Interviewer: A phenylalanine on one strand of the target sits amid several antibody loops in the starting model. The target is a DUF6894 domain-containing protein from Rhizobiaceae: MTKYFFRVKLPDGSVQESFEAEFATSAEARSEAVRAAREMVSDGLWHGQPLANETFEIVSEEGETIEEVPFQSVVNFD

The starting antibody Fv, numbered sequentially along each chain, is: VH: QVQLVQSGAEVKKPGASVKVSCKASGYSIMLIAIHWVRQAPGQGLEWIGEFQAAFGRANYNEKFKSKATMTVDTSTNTAYMELSSLRSEDTAVYYCASLANSGSYNGFDYWGQGTLVTVSS VL: DIQMTQSPSSLSASVGDRVTITCSASSSIKYAYWYQQKPGKAPKLLIYDTSNLQSGVPSRFSGSGSGTDYTFTISSLQPEDIATYYCQQSDSKPYTFGQGTKVEIK

Modelled complex:
């Protein structure tokens, strides 16, 4: 199990720390992040505002960006 | 900016249960993990656990695994912690906290105001 | 579980004094975190990732250390610094805090 950090990158390039979670592989972490992003978009829960240009980012324990999941990219998965 | 607002103080008898709420504002609860920390009177801080709403996952401190149940209601942006089978030693202030800090991966930057739970016969 | 042993448990110092608090981890950790707690209030994060000041925190506060040994310093104690200070590790779950150090002005 490897620790990953999940955070939201705003359109202005600023980043907010969300949380850490452990997964067996980076591929599993990405798959779960995509699933979570779809849920967030489907539920429309972001302060009553659409998740237009934000990105769900996966960062390694060493600080390297592993994956970026733009919220716009998951809008079409339904 | 994240704000965490907790439910009010509770007085309970031994054997009862209590459900403490932690309402998040300024940020979706789906995008953070809500941690719970307790502080008994005159004592230090103890981590109870966390709930990761994005993944529907809870991680409990083993010491509290049979005592606490953490849940989230995304429709109201609120986290809950239920404490069961209350005993006098469960008397404490219970805080919710979050790691949402752009400069820190693991520091608790946001805290609720705390909820005093008093268990007395 | 990683135990955090904090020393001293309390101290009393004069305004302007240098105050040092130590925290020892039972096994090696990557980072320590330091909190200030005033009576009736939630803890406030002062130092993250061992040595970085949280936004809005005065520069008289600092942190250092590595491995198992971590230090928190107030370079010039002020009246408003009366509080209890806690160290914390988040390297391994359960996350754990030191027992706290109560700082008073004499």

What surrounds that ring?

Designer: It is target Phe19, met by heavy-chain Ala33, Ala54 and Phe55. Nearby, heavy-chain Leu31 touches target Val8 and Met40, while the light chain faces the target's charged Lys3, Glu20 and Glu61. Every structure and binding effect here is computed, not measured.

Interviewer: What does heavy-chain Leu31→Tyr/Ala54→Pro do in the first round?

Designer: It comes out ahead in the prediction and becomes the baseline. In CDR-H1, tyrosine keeps target Val8 and Met40, trades Trp46 for Gln16 and Phe71, and hydrogen-bonds to Glu54. A ring with a polar tip plausibly suits this mixed surface. Proline, in CDR-H2, stays against target Phe19, and its share of the gain is unknown.

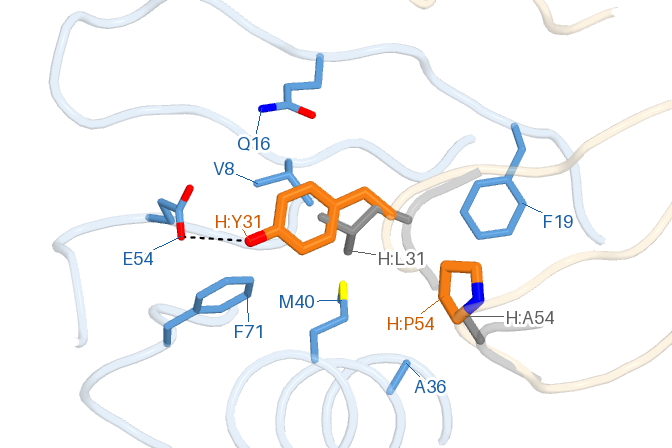
Heavy-chain Leu31→Tyr/Ala54→Pro near target Phe19, Met40 and Glu54, with old side chains gray, new ones orange and target residues blue. In every panel, a dashed line is a polar contact in that particular model; some don't hold up in repeat predictions, and the text doesn't count them.

Interviewer: And heavy-chain Pro54→Lys/Gly103→Gln?

Designer: The calculation strongly disfavors it and yields no reliable pose. Proline lay against target Phe19, where a charge may be unwelcome, but the CDR-H3 glycine also grazed target Phe5 and Ser18, so glutamine could crowd them.

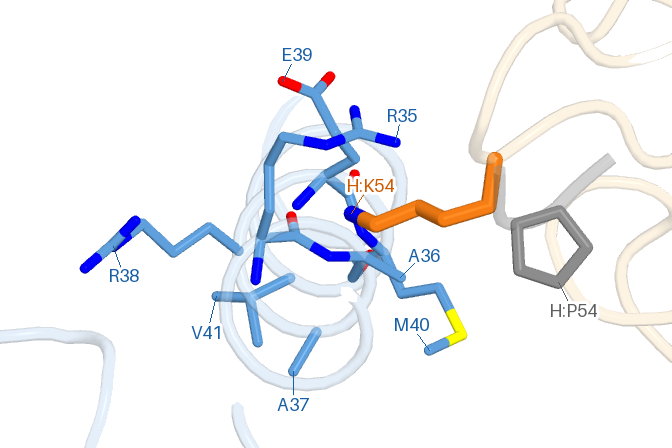
Heavy-chain Pro54→Lys laid onto the earlier pose, near target Ala36, Glu39 and Met40.

Interviewer: How about heavy-chain Phe55→Tyr/Leu99→Lys?

Designer: It is predicted to bind far worse, with no dependable placement. Phenylalanine nestled among target Phe6, Phe19, Phe23 and Ala36, and leucine touched Phe19. Both substitutions bring polar groups to a greasy patch, where shedding water may be costly.

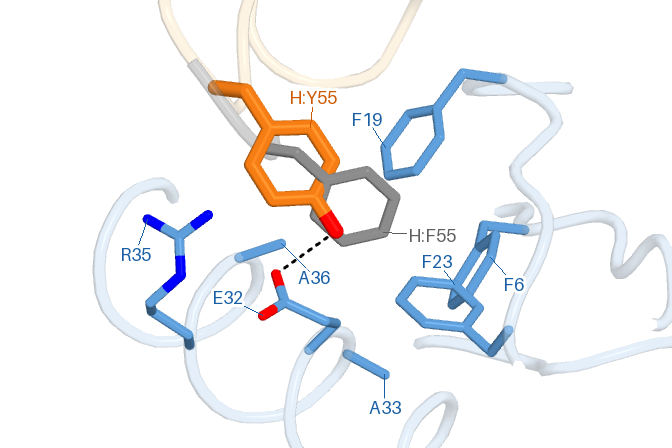
Heavy-chain Phe55→Tyr with target Phe6, Phe19, Phe23 and Ala36.

Interviewer: What happens with heavy-chain Ser102→Thr and light-chain Ser90→Lys?

Designer: The predicted effect is positive, so both enter the baseline. Threonine reaches target Phe5, where serine had no stable contact, perhaps through its extra methyl group. Heavy-chain Asn101 joins it, though heavy-chain Leu99 leaves target Phe19. The lysine hydrogen-bonds to target Lys3 through the backbone, which says little about its charge.

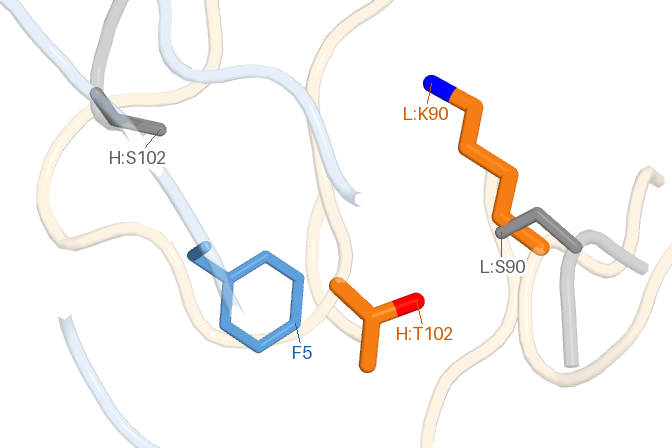
Light-chain Ser90→Lys and heavy-chain Ser102→Thr, with target Phe5.

Interviewer: Where does heavy-chain Pro54→Gly/Phe55→Ser land?

Designer: Behind the baseline in the prediction. Glycine only skims the target helix, and the pose shifts. Serine keeps target Phe19 and gains a backbone hydrogen bond to Arg35, but loses Phe6, Phe23 and Ala36. The small residues probably leave that hydrophobic patch underfilled.

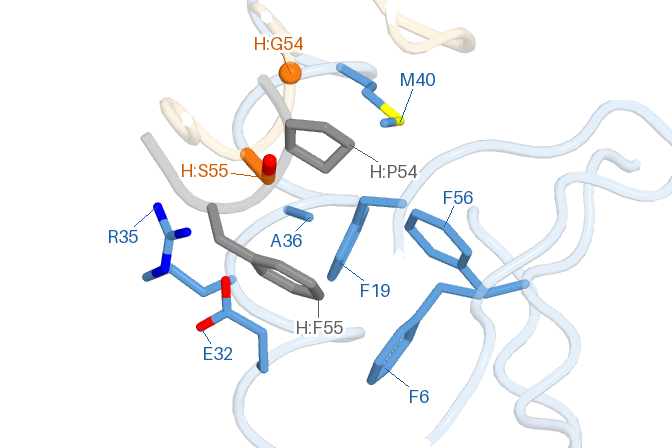
Heavy-chain Pro54→Gly/Phe55→Ser with target Phe6, Phe19, Arg35 and Met40.

Interviewer: And heavy-chain Asn59→Asp/Thr102→Leu?

Designer: That pair is disfavored by the calculation. Position 59 makes no lasting contact either way, while leucine loses threonine's contact with target Phe5. Heavy-chain Arg57 also lets go of target Glu22 and Phe23. Neither substitution can be blamed alone.

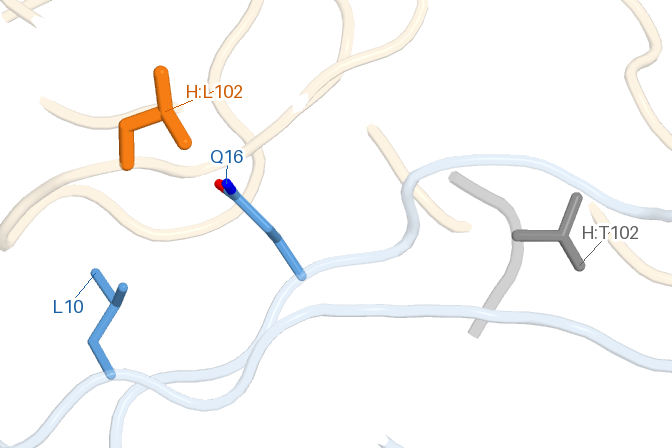
Heavy-chain Thr102→Leu, with the old binder laid onto the new pose and target Leu10 and Gln16 drawn.

Interviewer: What about heavy-chain Ile32→Gly/Phe108→Met?

Designer: It is predicted to bind better and becomes the baseline. Neither position makes much contact before or after, so local contacts don't explain it. Elsewhere, heavy-chain Met30 and framework Thr74 settle against target Asp43, and framework Ser75 meets target His47, while heavy-chain Arg57 loses its contacts. The heavy chain may be seating itself slightly differently.

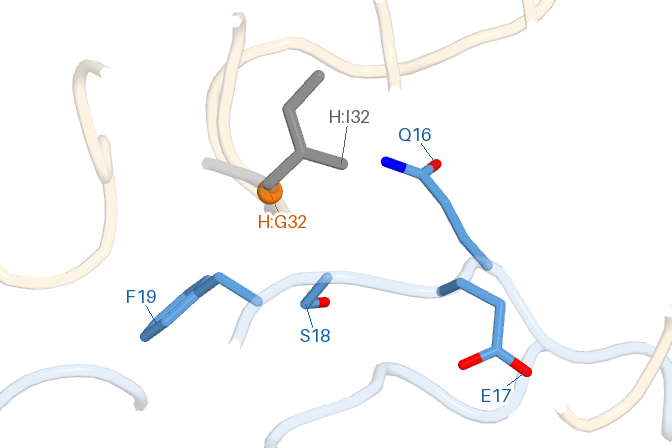
Heavy-chain Ile32→Gly beside target Gln16, Glu17, Ser18 and Phe19.

Interviewer: How does heavy-chain Met30→Trp/Ala33→Asn fare?

Designer: It comes out behind in the prediction. Tryptophan gives up target Glu39 for Gly44 and Leu51, and asparagine still touches Phe19. However, heavy-chain Tyr31 loses target Phe71, and heavy-chain Thr74 loses target Asp43. The added bulk may displace useful neighbors.

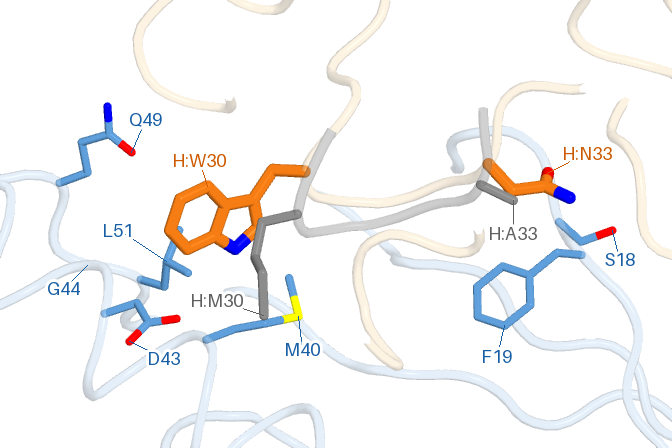
Heavy-chain Met30→Trp/Ala33→Asn with target Phe19, Met40, Asp43 and Leu51.

Interviewer: What is the result for heavy-chain Tyr31→Met/Thr102→Leu?

Designer: The predicted effect is negative. Methionine holds target Val8 and Met40 but loses Leu10, Gln16, Phe71 and the hydrogen bond to Glu54. Leucine keeps target Phe5 this time, so the missing tyrosine is the likelier cause.

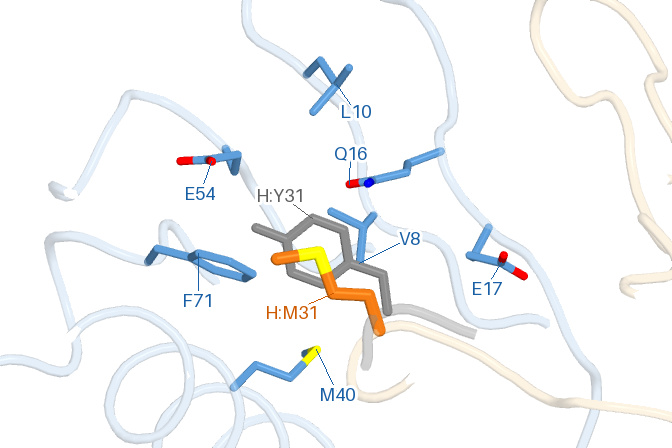
Heavy-chain Tyr31→Met with target Val8, Met40, Glu54 and Phe71.

Interviewer: And light-chain Asp91→Arg/Tyr95→Leu?

Designer: That is predicted to bind worse. In CDR-L3, arginine keeps the backbone hydrogen bond to target Lys3 and adds a salt bridge to Glu61. Leucine cannot replace tyrosine's hydrogen bond to target Glu20, and that loss may outweigh the new charge pair.

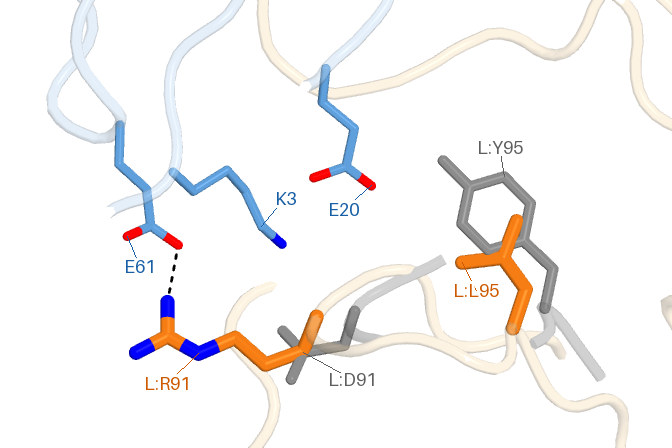
Light-chain Asp91→Arg/Tyr95→Leu with target Lys3, Glu20 and Glu61.

Interviewer: What comes of heavy-chain Phe55→Leu/Asn101→Pro?

Designer: The calculation disfavors it. Proline adds target Ser18, Phe19 and Glu20 to the existing Phe5 contact. But leucine retains only target Phe19, losing Phe6, Phe23, Glu32 and Ala36. Hydrophobicity alone seems insufficient here without the ring's reach and flat shape.

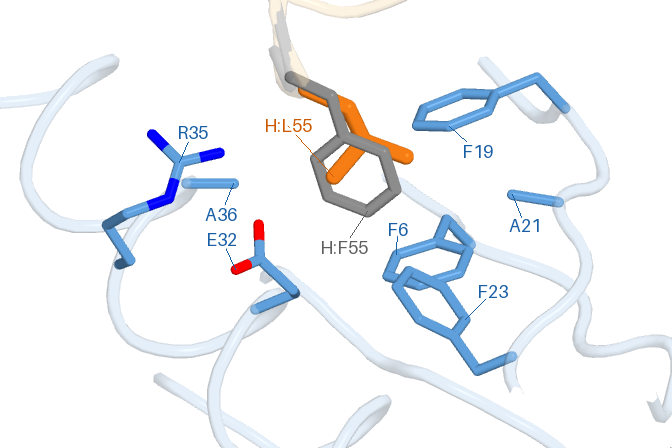
Heavy-chain Phe55→Leu with target Phe6, Phe19, Phe23 and Ala36.

Interviewer: How about heavy-chain Tyr31→Lys/Ala33→Leu?

Designer: It falls behind in the prediction. Lysine forms a salt bridge with target Glu54 but abandons Val8, Leu10 and Phe71. Leucine stays on target Phe19, and the pose moves. Pairing charges apparently cannot make up for the ring's packing, though the larger leucine may also contribute.

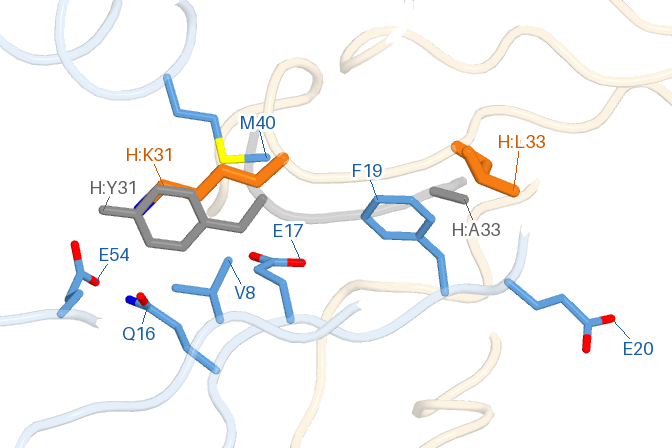
Heavy-chain Tyr31→Lys/Ala33→Leu with target Glu17, Phe19, Met40 and Glu54.

Interviewer: What about heavy-chain Ser104→Ala with light-chain Tyr95→Ala?

Designer: The predicted effect is strongly negative. Serine only brushed target Glu17, whereas tyrosine hydrogen-bonded to Glu20, and neither alanine holds a contact. Heavy-chain Thr102 also leaves target Phe5. This again suggests that the bond to Glu20 matters, without isolating it.

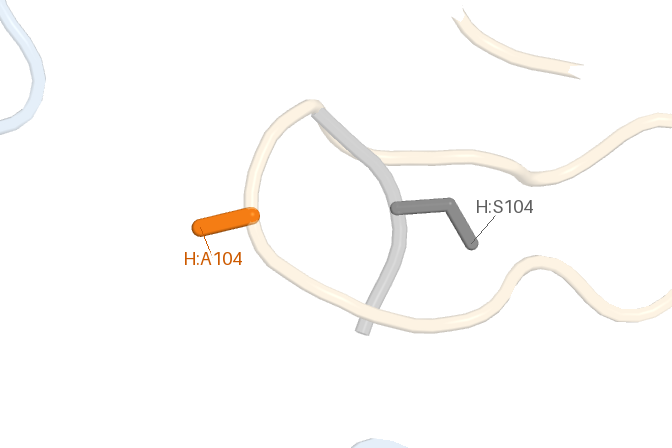
Heavy-chain Ser104→Ala, with the old binder laid onto the new pose and no target residue close enough to draw.

Interviewer: And heavy-chain Tyr27→Asn/Pro54→Phe?

Designer: It comes out far behind in the prediction. Asparagine still touches target Gln16. Phenylalanine keeps target Phe19 and reaches Ala33, Ala36, Ala37, Phe56 and Phe71, but heavy-chain Met30 and Thr74 lose their contact and hydrogen bond, respectively, with target Asp43. The ring may wedge in at its neighbors' expense.

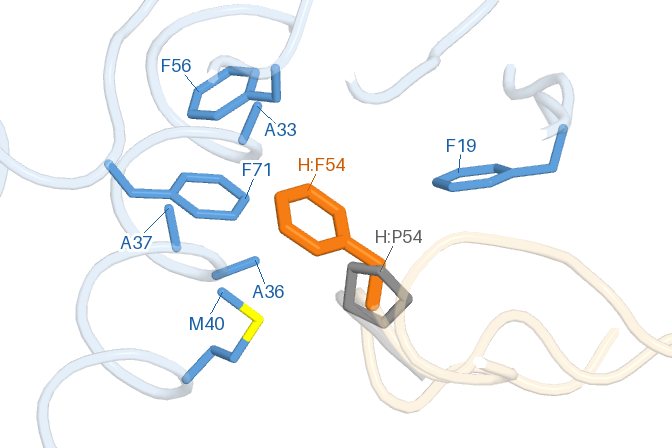
Heavy-chain Pro54→Phe with target Phe19, Ala36, Phe56 and Phe71.

Interviewer: What does heavy-chain Gly32→Gln/Asn101→Gly do?

Designer: It is strongly disfavored by the calculation. Glutamine leans on target Glu17, and the new glycine loses target Phe5. Heavy-chain Tyr31 also loses its hydrogen bond to target Glu54, so a side chain at position 32 may disturb the loop.

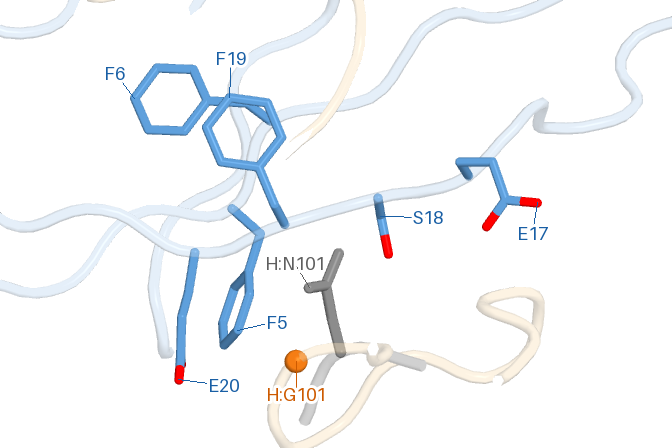
Heavy-chain Asn101→Gly with target Phe5, Phe19 and Glu20.

Interviewer: And heavy-chain Tyr31→Leu/Gly32→Ile, which restores two starting residues?

Designer: That is predicted to bind much worse. Leucine keeps only target Met40 from tyrosine's broad footprint, and isoleucine rests against target Glu17. This supports tyrosine and glycine as a pair, without separating their contributions.

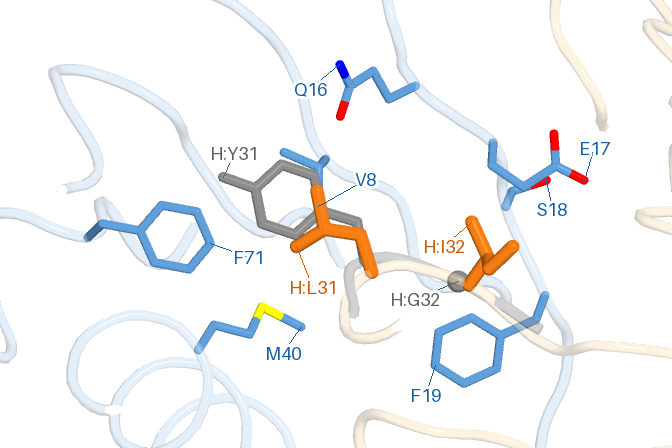
Heavy-chain Tyr31→Leu/Gly32→Ile with target Val8, Glu17, Met40 and Phe71.

Interviewer: How does heavy-chain Tyr31→Asp/Tyr105→Trp compare?

Designer: The predicted effect is negative. Tryptophan finds target Arg7 and Val15, where tyrosine had no steady partner. Aspartate, however, loses target Met40, Phe71 and Glu54 and lies against Glu17. A short acid is probably a poor match for a patch of hydrophobic and acidic residues.

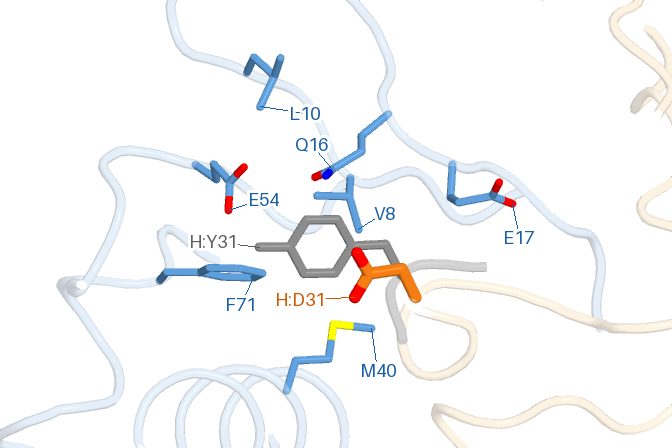
Heavy-chain Tyr31→Asp with target Val8, Glu17, Met40 and Glu54.

Interviewer: What about heavy-chain Phe55→Tyr/Ser104→Met?

Designer: It lands far behind in the prediction, with no trustworthy pose. The serine had little contact, while phenylalanine sat among the target's rings. Both variants with heavy-chain Tyr55 lose a reliable pose, suggesting the hydroxyl fits poorly, though each carries another substitution.

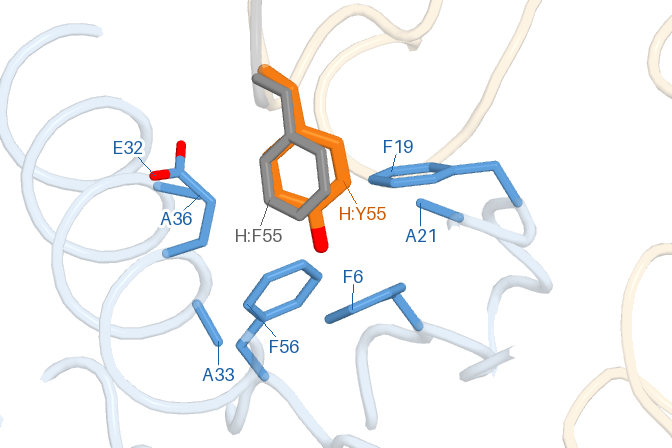
Heavy-chain Phe55→Tyr laid onto the earlier pose, near target Phe6, Phe19 and Ala36.

Interviewer: Which design is best overall?

Designer: The baseline from round seven, which has a confidently modelled interface and is predicted to bind far better than the start. It carries heavy-chain Leu31→Tyr/Ile32→Gly/Ala54→Pro/Ser102→Thr/Phe108→Met and light-chain Ser90→Lys.

Its sequence is: VH: QVQLVQSGAEVKKPGASVKVSCKASGYSIMYGAIHWVRQAPGQGLEWIGEFQAPFGRANYNEKFKSKATMTVDTSTNTAYMELSSLRSEDTAVYYCASLANTGSYNGMDYWGQGTLVTVSS VL: DIQMTQSPSSLSASVGDRVTITCSASSSIKYAYWYQQKPGKAPKLLIYDTSNLQSGVPSRFSGSGSGTDYTFTISSLQPEDIATYYCQQKDSKPYTFGQGTKVEIK

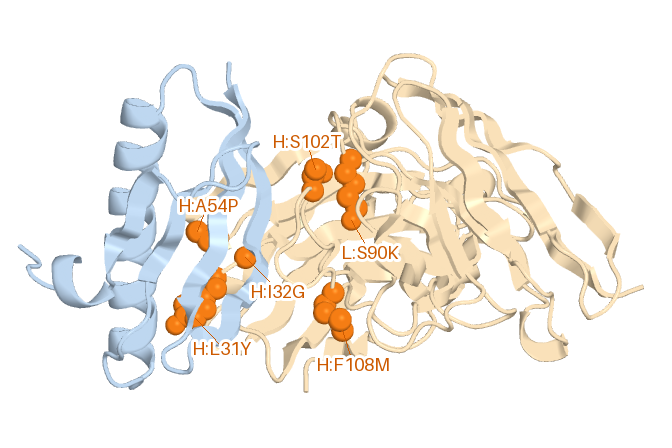
The whole final complex, with the target pale blue, the binder pale orange and side chains that differ from the start as orange spheres.

Interviewer: So what does this target want from a binder?

Designer: The predictions favor two heavy-chain rings: Phe55 among target Phe6, Phe19 and Phe23, and Tyr31 spanning target Val8, Met40 and Phe71 while hydrogen-bonding to Glu54. Around them, they favor compact heavy-chain residues, namely Gly32, Ala33 and Pro54, with Asn101 and Thr102 against target Phe5. On the light chain, they favor Tyr95 as a hydrogen-bond donor to target Glu20, alongside the untested salt bridges from light-chain Lys93 and Lys30 to target Glu20 and Glu61.

They disfavor added bulk or charge near target Phe19, a hydroxyl on heavy-chain Phe55, and giving up a well-seated ring for a salt bridge. Since the substitutions come in pairs, each single-position preference remains an inference.